# Nanobody mutations against Endonuclease V

Target, Endonuclease V from the TACK group: MTLSEVKGSFSIERLHEAQLLLSKKVILEDMLPTKIRYIAGVDVAYGRNDWAIGAVAVMDYDSLNLVEAQTAWRKVTFPYIPTLLAFREVPPAVLCYKKLRSQPDVLLVDGHGRAHPYRCGFASHLGVVLGKPTIGVAKSRLIGEVENFEGDFAYLKHNGEIIGAVVRILPARKPVYVSVGHMVSLETALRIVKHCTKYSNSPEPLRKAHQIASKEKRKNQTSFKF

Starting nanobody, numbered sequentially along the chain: QVQLQESGGGLEQPGGSLRLSCATSGVISNALLLGWYRQAPGKQRELVATFDMGILTLYADFVEGRFTISRDNAKNTVYLQMNGLRPEDTAVYYCHALVPRPREREEEDYWGQGTQVTVSS

Here is the predicted structure of the unmutated complex.
Amino acid sequence: MTLSEVKGSFSIERLHEAQLLLSKKVILEDMLPTKIRYIAGVDVAYGRNDWAIGAVAVMDYDSLNLVEAQTAWRKVTFPYIPTLLAFREVPPAVLCYKKLRSQPDVLLVDGHGRAHPYRCGFASHLGVVLGKPTIGVAKSRLIGEVENFEGDFAYLKHNGEIIGAVVRILPARKPVYVSVGHMVSLETALRIVKHCTKYSNSPEPLRKAHQIASKEKRKNQTSFKF
Amino acid sequence: QVQLQESGGGLEQPGGSLRLSCATSGVISNALLLGWYRQAPGKQRELVATFDMGILTLYADFVEGRFTISRDNAKNTVYLQMNGLRPEDTAVYYCHALVPRPREREEEDYWGQGTQVTVSS
């Protein structure tokens, strides 16, 4: 019981049941344009006093130049639990998305999609809420076993199902864990991540979203008022 | 303190309709789940429909498009419109809220007293 707090176990079960229902809404087929014009990175950082800072970086797909950046602050009301990250991070991400003037064709989300015990990680949850194609890109494994690498990637399997892939396009850098969020196939997700990889295995839209979140966090640590 | 009070239950014939209401009081703006469960005699309480973080509506598979959850924030009320009722829908229906309590760093489930729905066979 050390991994599961007795006090929260009953409520956690209800949230996991909700995740299972939500996972049935996930679409695993490509529902994005063949020619991608805009791609967004989505990240959430944390400041003082339980504040979350959502950040969205919209980039031109071909050039990987920044087109638009948005941030949004939201009070965190839910503790960190690895399988329930979406309940902390979907609200600030949605607020950021709603501020966008440009329309991204696909979002890279800092977190897992289907590579999740209930097949509904943050990227899948966000994708269903927005009705937009999403791809999860995480820095660490949540579940699954890594198969042998075939070039740049290795499939990640759980209970006989392919749930994502470990990607190391730059072998000297830390790999990332790519999984479908919503409205995209795994094959297309891997191609998009490879296209966006320049300086690390973390794709450029997510690197930029992280920079934007970090900058916003530092500004508010100097006691600016909203 | 969150309080939930259901109404609108009753007796219906198969194929009939009922609208359940849940009056809410207290701070529920940050509820993670807000919706309806049911419990038939001798069975475990089961999810019927819920709002997910106030954004998505989620339904159990057995609903099969027959029920619709909605809310009126001005009235602090959550509704369950039940159409195409079947004898197996007979149960006590409970309004439910799962509310994080940041100060106590915990989550808490809140339940109403329940309203009986009976569908004749």
């Amino acid at each position: 019981m050390t991994l599961s707090e007795v006090k929260g176990s009953f409520s956690i079960e209800r949230l996991h049941e909700a995740q299972l229902l939500l996972s049935k809404k996930v679409i695993l087929e490509d529902m994005l344009p063949t020619k991608i014009r805009y791609i967004a990175g989505v990240d959430v950082a944390y400041g003082r006093n339980d504040w979350a800072i959502g950040a969205v970086a919209v980039m031109d797909y071909d050039s990987l130049n920044l087109v638009e950046a948005q941030t949004a602050w939201r009070k965190v009301t839910f503790p960190y639990i690895p399988t329930l990250l979406a309940f902390r991070e979907v609200p600030p991400a949605v607020l950021c998305y709603k501020k966008l003037r440009s329309q991204p064709d696909v979002l890279l989300v800092d977190g897992h999609g289907r590579a999740h015990p209930y097949r509904c990680g943050f990227a899948s949850h966000l994708g269903v809420v927005l009705g937009k194609p999403t791809i999860g890109v995480a820095k660490s494994r949540l579940i699954g076993e890594v198969e042998n690498f075939e070039g740049d990637f290795a499939y990640l399997k759980h209970n006989g199902e392919i749930i994502g892939a470990v990607v190391r396009i730059l072998p000297a850098r830390k790999p990332v864990y790519v999984s479908v969020g919503h409205m995209v196939s795994l094959e297309t997700a891997l191609r998009i991540v490879k296209h966006c990889t320049k300086y690390s295995n973390s794709p450029e839209p997510l690197r930029k979203a992280h920079q934007i979140a970090s900058k916003e966090k530092r500004k508010n640590q100097t006691s600016f008022k909203f | 303190q969150v309080q939930l009070q259901e109404s609108g239950g009753g007796l219906e014939q198969p194929g009939g309709s009922l609208r359940l209401s849940c009056a809410t009081s207290g701070v529920i703006s940050n509820a993670l789940l807000l919706g309806w469960y049911r419990q038939a005699p001798g069975k475990q309480r089961e999810l019927v429909a819920t709002f997910d973080m106030g954004i998505l509506t989620l339904y159990a598979d057995f609903v099969e498009g027959r029920f619709t959850i909605s809310r009126d924030n001005a009235k602090n009320t959550v509704y369950l419109q039940m159409n195409g009722l079947r004898p197996e829908d007979t149960a006590v229906y409970y309004c439910h809220a799962l509310v994080p309590r940041p100060r106590e760093r915990e989550e808490e489930d809140y339940w109403g007293q329940g309203t009986q729905v009976t569908v004749s066979s």

The structures and binding effects described here, however plausible, are computed rather than measured.

1. Q: What do the binder mutations L58V in CDR2 and E107L in CDR3 do?

A: Predicted binding is stronger, and this candidate becomes the parent sequence. The smaller V58 keeps target L21 and L22 but gives up A18 and K25. E107 lies against target F78 and P79, whereas L107 packs on S11 and F78 and forms a backbone hydrogen bond with K7. Leucine probably suits that aromatic neighbor better than a charge does, though either mutation could supply the gain.

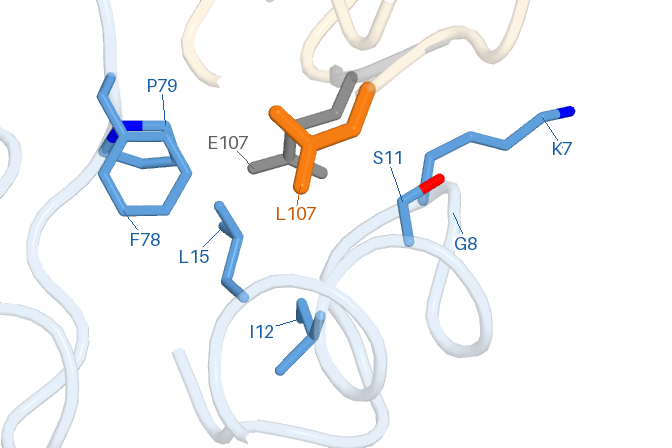
E107L near target K7, S11 and F78, with the old side chain gray, the new one orange and target residues blue. Here and below, any dashes link polar atoms that lie close in one sampled model; only those that persist from model to model count as bonds in the text.

2. Q: How do L32N in CDR1 and E106D in CDR3 affect the parent sequence?

A: They are expected to hurt greatly, and no reliable complex emerges. In the parent, L32 rests on target L15 and F78, while E106 forms a salt bridge with target K7. Polar asparagine may fit the hydrophobic patch poorly, and the shorter aspartate may not reach the lysine.

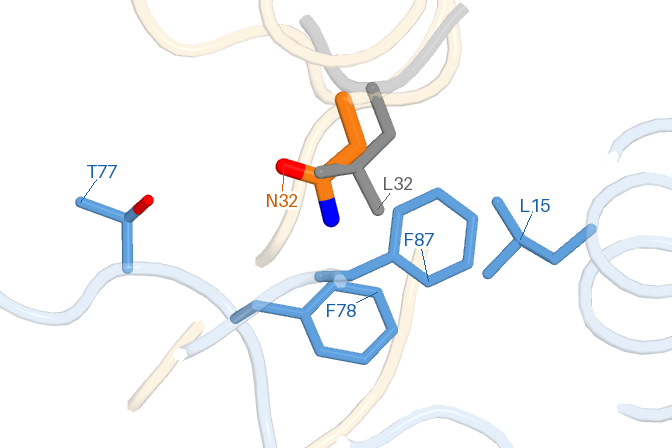
L32N beside target L15, T77, F78 and F87.

3. Q: What follows from L56G in CDR2 and D109Y in CDR3?

A: Predicted binding is much weaker, with the binder's placement uncertain. Glycine removes the side chain that covers target L22, V128 and V129. Tyrosine replaces an aspartate that hydrogen-bonds to target S11 and pairs with R14. Either loss could be responsible.

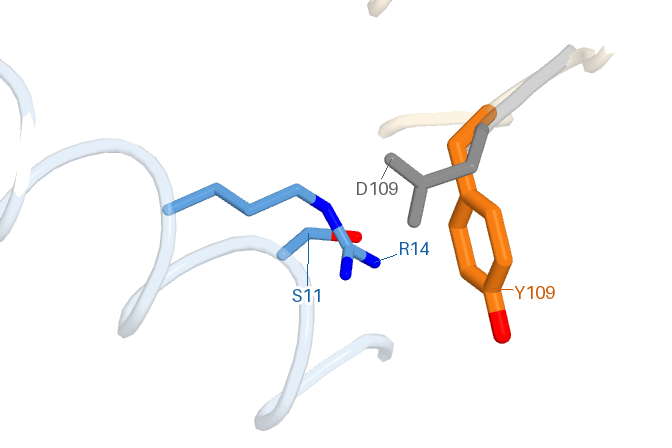
D109Y, laid onto the parent's pose, near target S11 and R14.

4. Q: What is the effect of N30D in CDR1 with R101L in CDR3?

A: The predicted effect is positive, and both enter the parent sequence. N30 only grazes target T77, but the negatively charged D30 forms a salt bridge with target R74. Neither residue at binder position 101 holds a lasting contact, so the new charge pair is the likelier explanation.

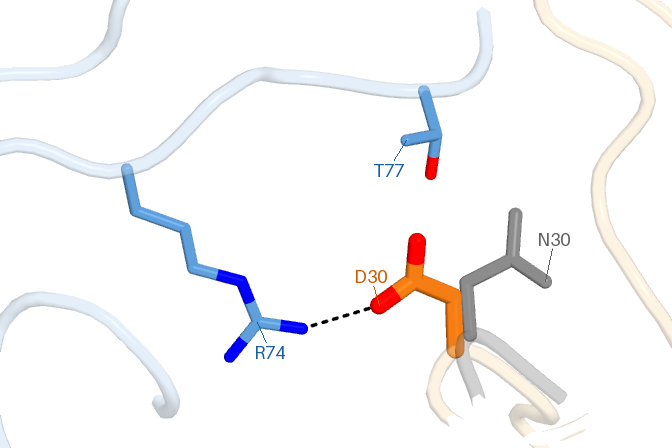
N30D near target R74 and T77.

5. Q: How does a candidate with P100L and P102L in CDR3 fare?

A: Its predicted binding is weaker. The leucines touch the same target residues as the prolines, T77 and F78 from position 100 and T77 from 102, while binder L32 loses target F87. Proline restricts the backbone, so the original pair may help hold the loop in shape.

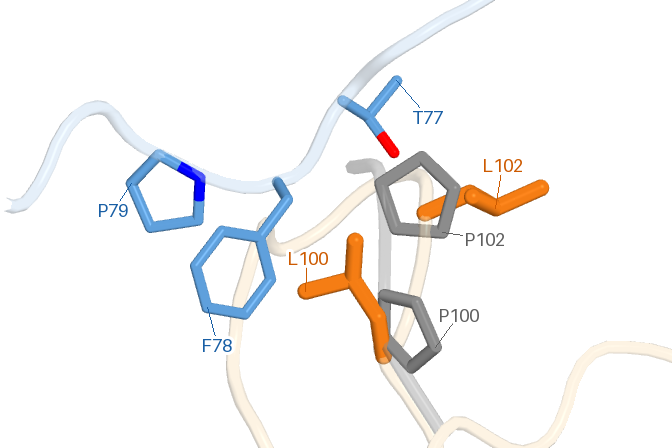
P100L and P102L alongside target T77, F78 and P79.

6. Q: What happens with D52Y in CDR2 and P100S in CDR3?

A: The pair is expected to hurt. Y52 trades a hydrogen bond to target H125 for packing on A18, Q19, L22, F87 and H125. S100 trades packing on target T77 and F78 for a hydrogen bond to the T77 backbone. Binder I55 also loses target V129. The bulky ring may displace CDR2, or serine may loosen CDR3.

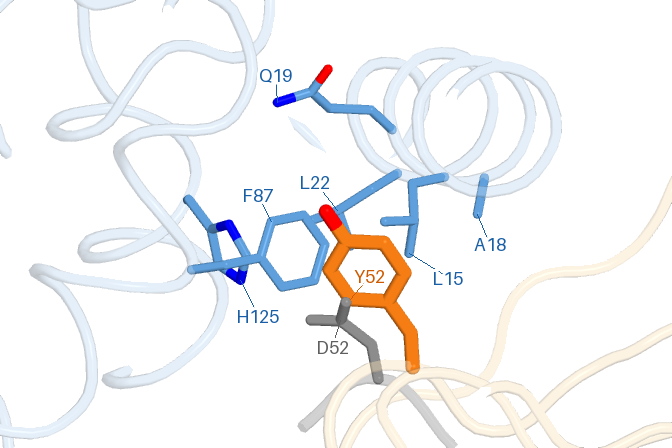
D52Y among target A18, Q19, L22, F87 and H125.

7. Q: What do Y59W in CDR2 and D109N in CDR3 do?

A: The predicted effect is strongly negative. Y59 only brushes target L21, while W59 packs on K25. N109 retains the hydrogen bond to target S11 but, being neutral, loses the salt bridge with R14. That points to the charge, although tryptophan may contribute and several other contacts shift.

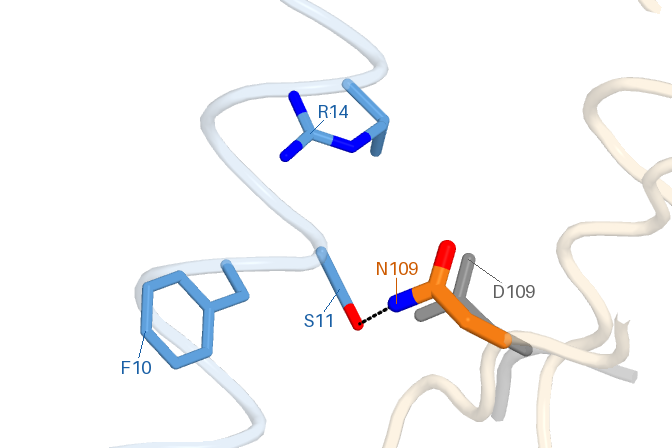
D109N near target F10, S11 and R14.

8. Q: How do M53F and T57L, both in CDR2, affect the complex?

A: Predicted binding is far weaker, and the model finds no convincing pose. The parent's M53 nestles among target F87, V90, P91 and H125, where a rigid ring may fit less well than flexible methionine. T57 hydrogen-bonds to target K25 through its backbone, and leucine's effect there is unclear.

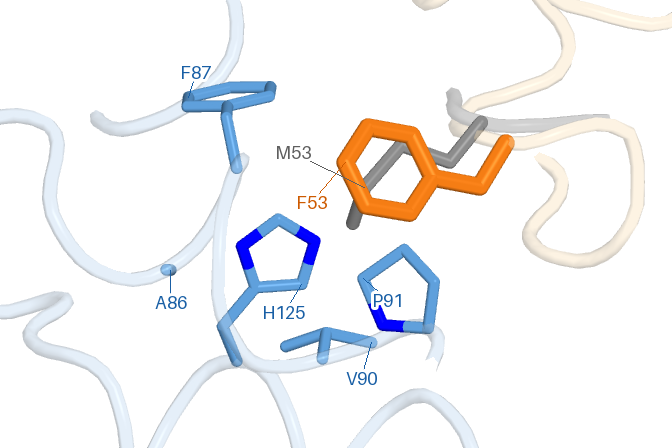
M53F among target A86, F87, V90, P91 and H125.

9. Q: What about I55L and T57A in the same loop?

A: They are expected to help, and the parent sequence takes both. I55 packs on target V129, whereas L55 reaches V94 too. A57 loses the backbone hydrogen bond and hardly meets target K25. Wider hydrophobic coverage from L55 may outweigh this and smaller losses elsewhere, but the mutations are not tested separately.

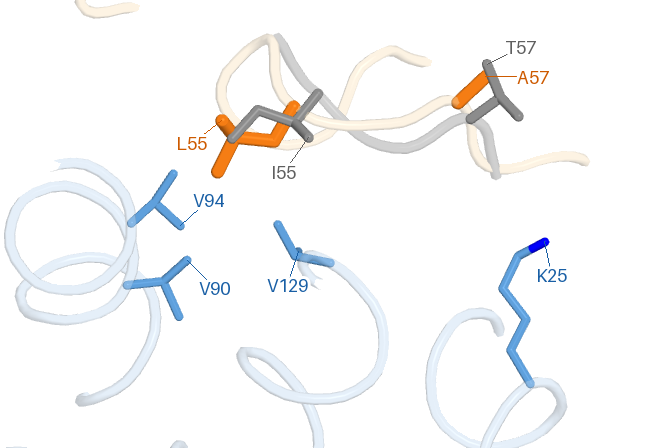
I55L and T57A near target K25, V90, V94 and V129.

10. Q: What comes of D52L in CDR2 with the reversion L101R in CDR3?

A: Predicted binding is essentially unchanged, so the parent sequence stays. L52 replaces the hydrogen bond to target H125 with packing on A18 and F87, and position 101 contributes little contact either way. Binder D30 and R105 lose their salt bridges with target R74 and D50, which added packing may offset.

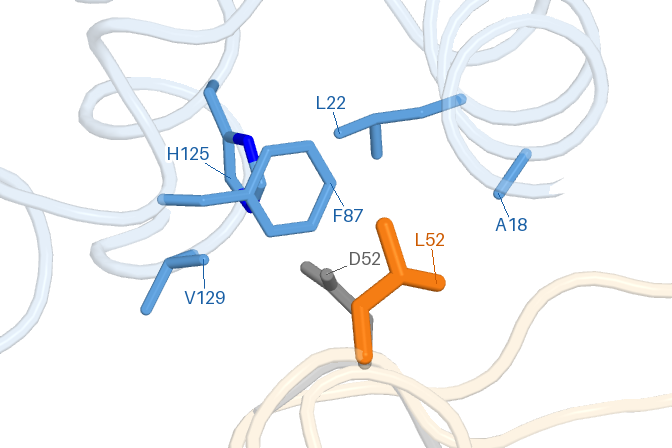
D52L near target A18, L22, F87 and H125.

11. Q: What is the result of E106R and D109A in CDR3?

A: The predicted effect is negative. E106 now only skims target S4, and R106 finds no stable partner. A109 forfeits both the hydrogen bond to target S11 and the salt bridge with R14, while binder E108 loses its bridge to target K7. Removing acids and adding a base probably suits this positively charged stretch poorly.

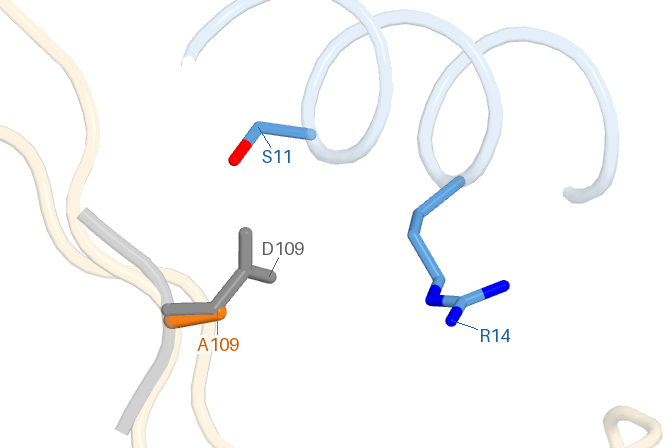
D109A beside target S11 and R14.

12. Q: How do L56V in CDR2 and L98I in CDR3 compare with the parent sequence?

A: The predicted effect is neutral, and neither is kept. I98 packs on target S11 and L15 just as leucine does. The shorter V56 only grazes target L22, K25 and V129, suggesting that this position tolerates some loosening of its packing.

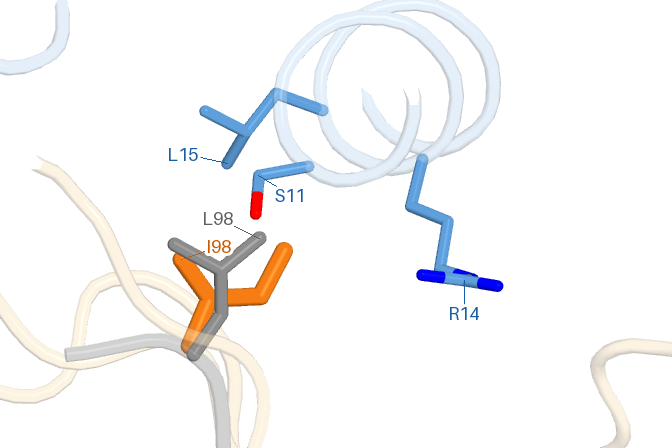
L98I near target S11, R14 and L15.

13. Q: What do L32M in CDR1 and L56R in CDR2 do?

A: Predicted binding is weaker. M32 keeps target F78 and F87 but loses L15. R56 leaves target L22 and K25, packing on V128 and V129 and hydrogen-bonding to the V128 backbone. Binder D30 also loses its bridge to target R74. The new hydrogen bond apparently does not repay these losses.

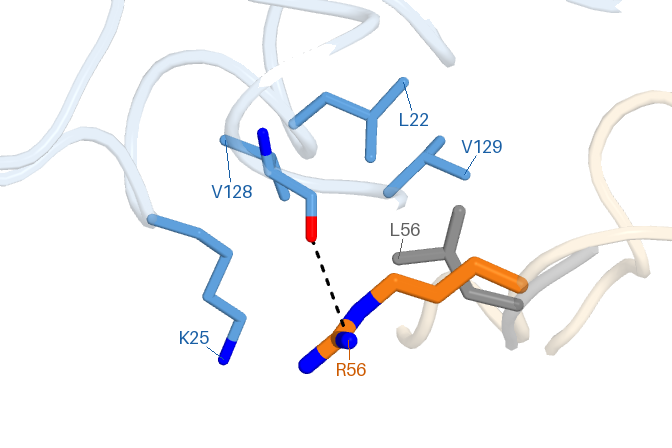
L56R near target L22, K25, V128 and V129.

14. Q: What follows from P100R and R105G in CDR3?

A: This candidate is expected to hurt binding. R100 keeps target F78 and adds packing and a hydrogen bond to the backbone at T77. G105 gives up arginine's salt bridge with target D50, and binder P102 loses target T77. The missing bridge or a more flexible loop could explain the decline.

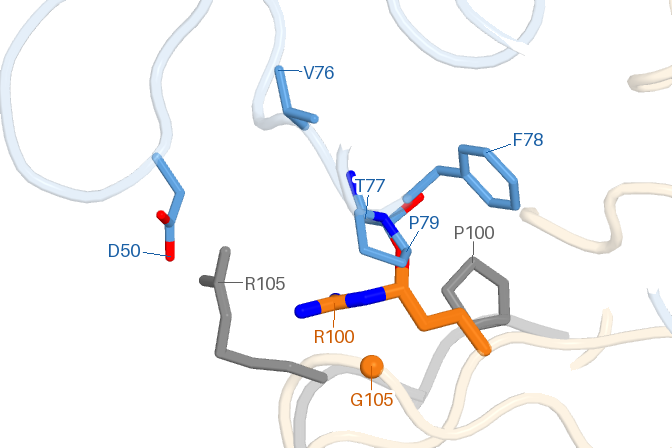
P100R and R105G near target D50, T77, F78 and P79.

The best design is candidate 9, carrying N30D, I55L, T57A, L58V, R101L and E107L. Its interface is confidently modelled, and its predicted binding is far stronger than the start's.

Final nanobody: QVQLQESGGGLEQPGGSLRLSCATSGVISDALLLGWYRQAPGKQRELVATFDMGLLAVYADFVEGRFTISRDNAKNTVYLQMNGLRPEDTAVYYCHALVPLPRERELEDYWGQGTQVTVSS

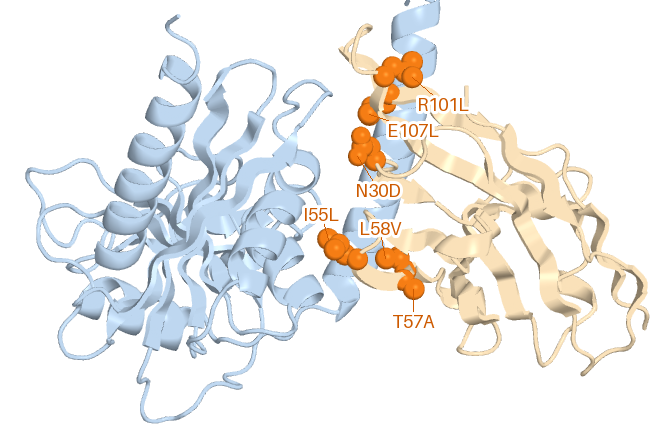
The final complex, with the target pale blue, the binder pale orange and side chains that differ from the start as orange spheres.

The predictions favor aliphatic side chains on the target's hydrophobic surfaces: binder L32 and L107 against target F78, M53 against F87, V90 and P91, L55 against V94 and V129, and L56 and V58 against L22. They also favor complementary charges, especially binder D109 against target R14, with D30 against R74 and R105 against D50. Binder position 52 appears to accept aspartate or leucine, and 98 leucine or isoleucine.

Because every candidate pairs two mutations, the cautions are inferences. The predictions argue against removing the charge at binder position 109, replacing P100, making 32 polar, putting glycine or arginine at 56, or placing aromatic rings at 52 or 53.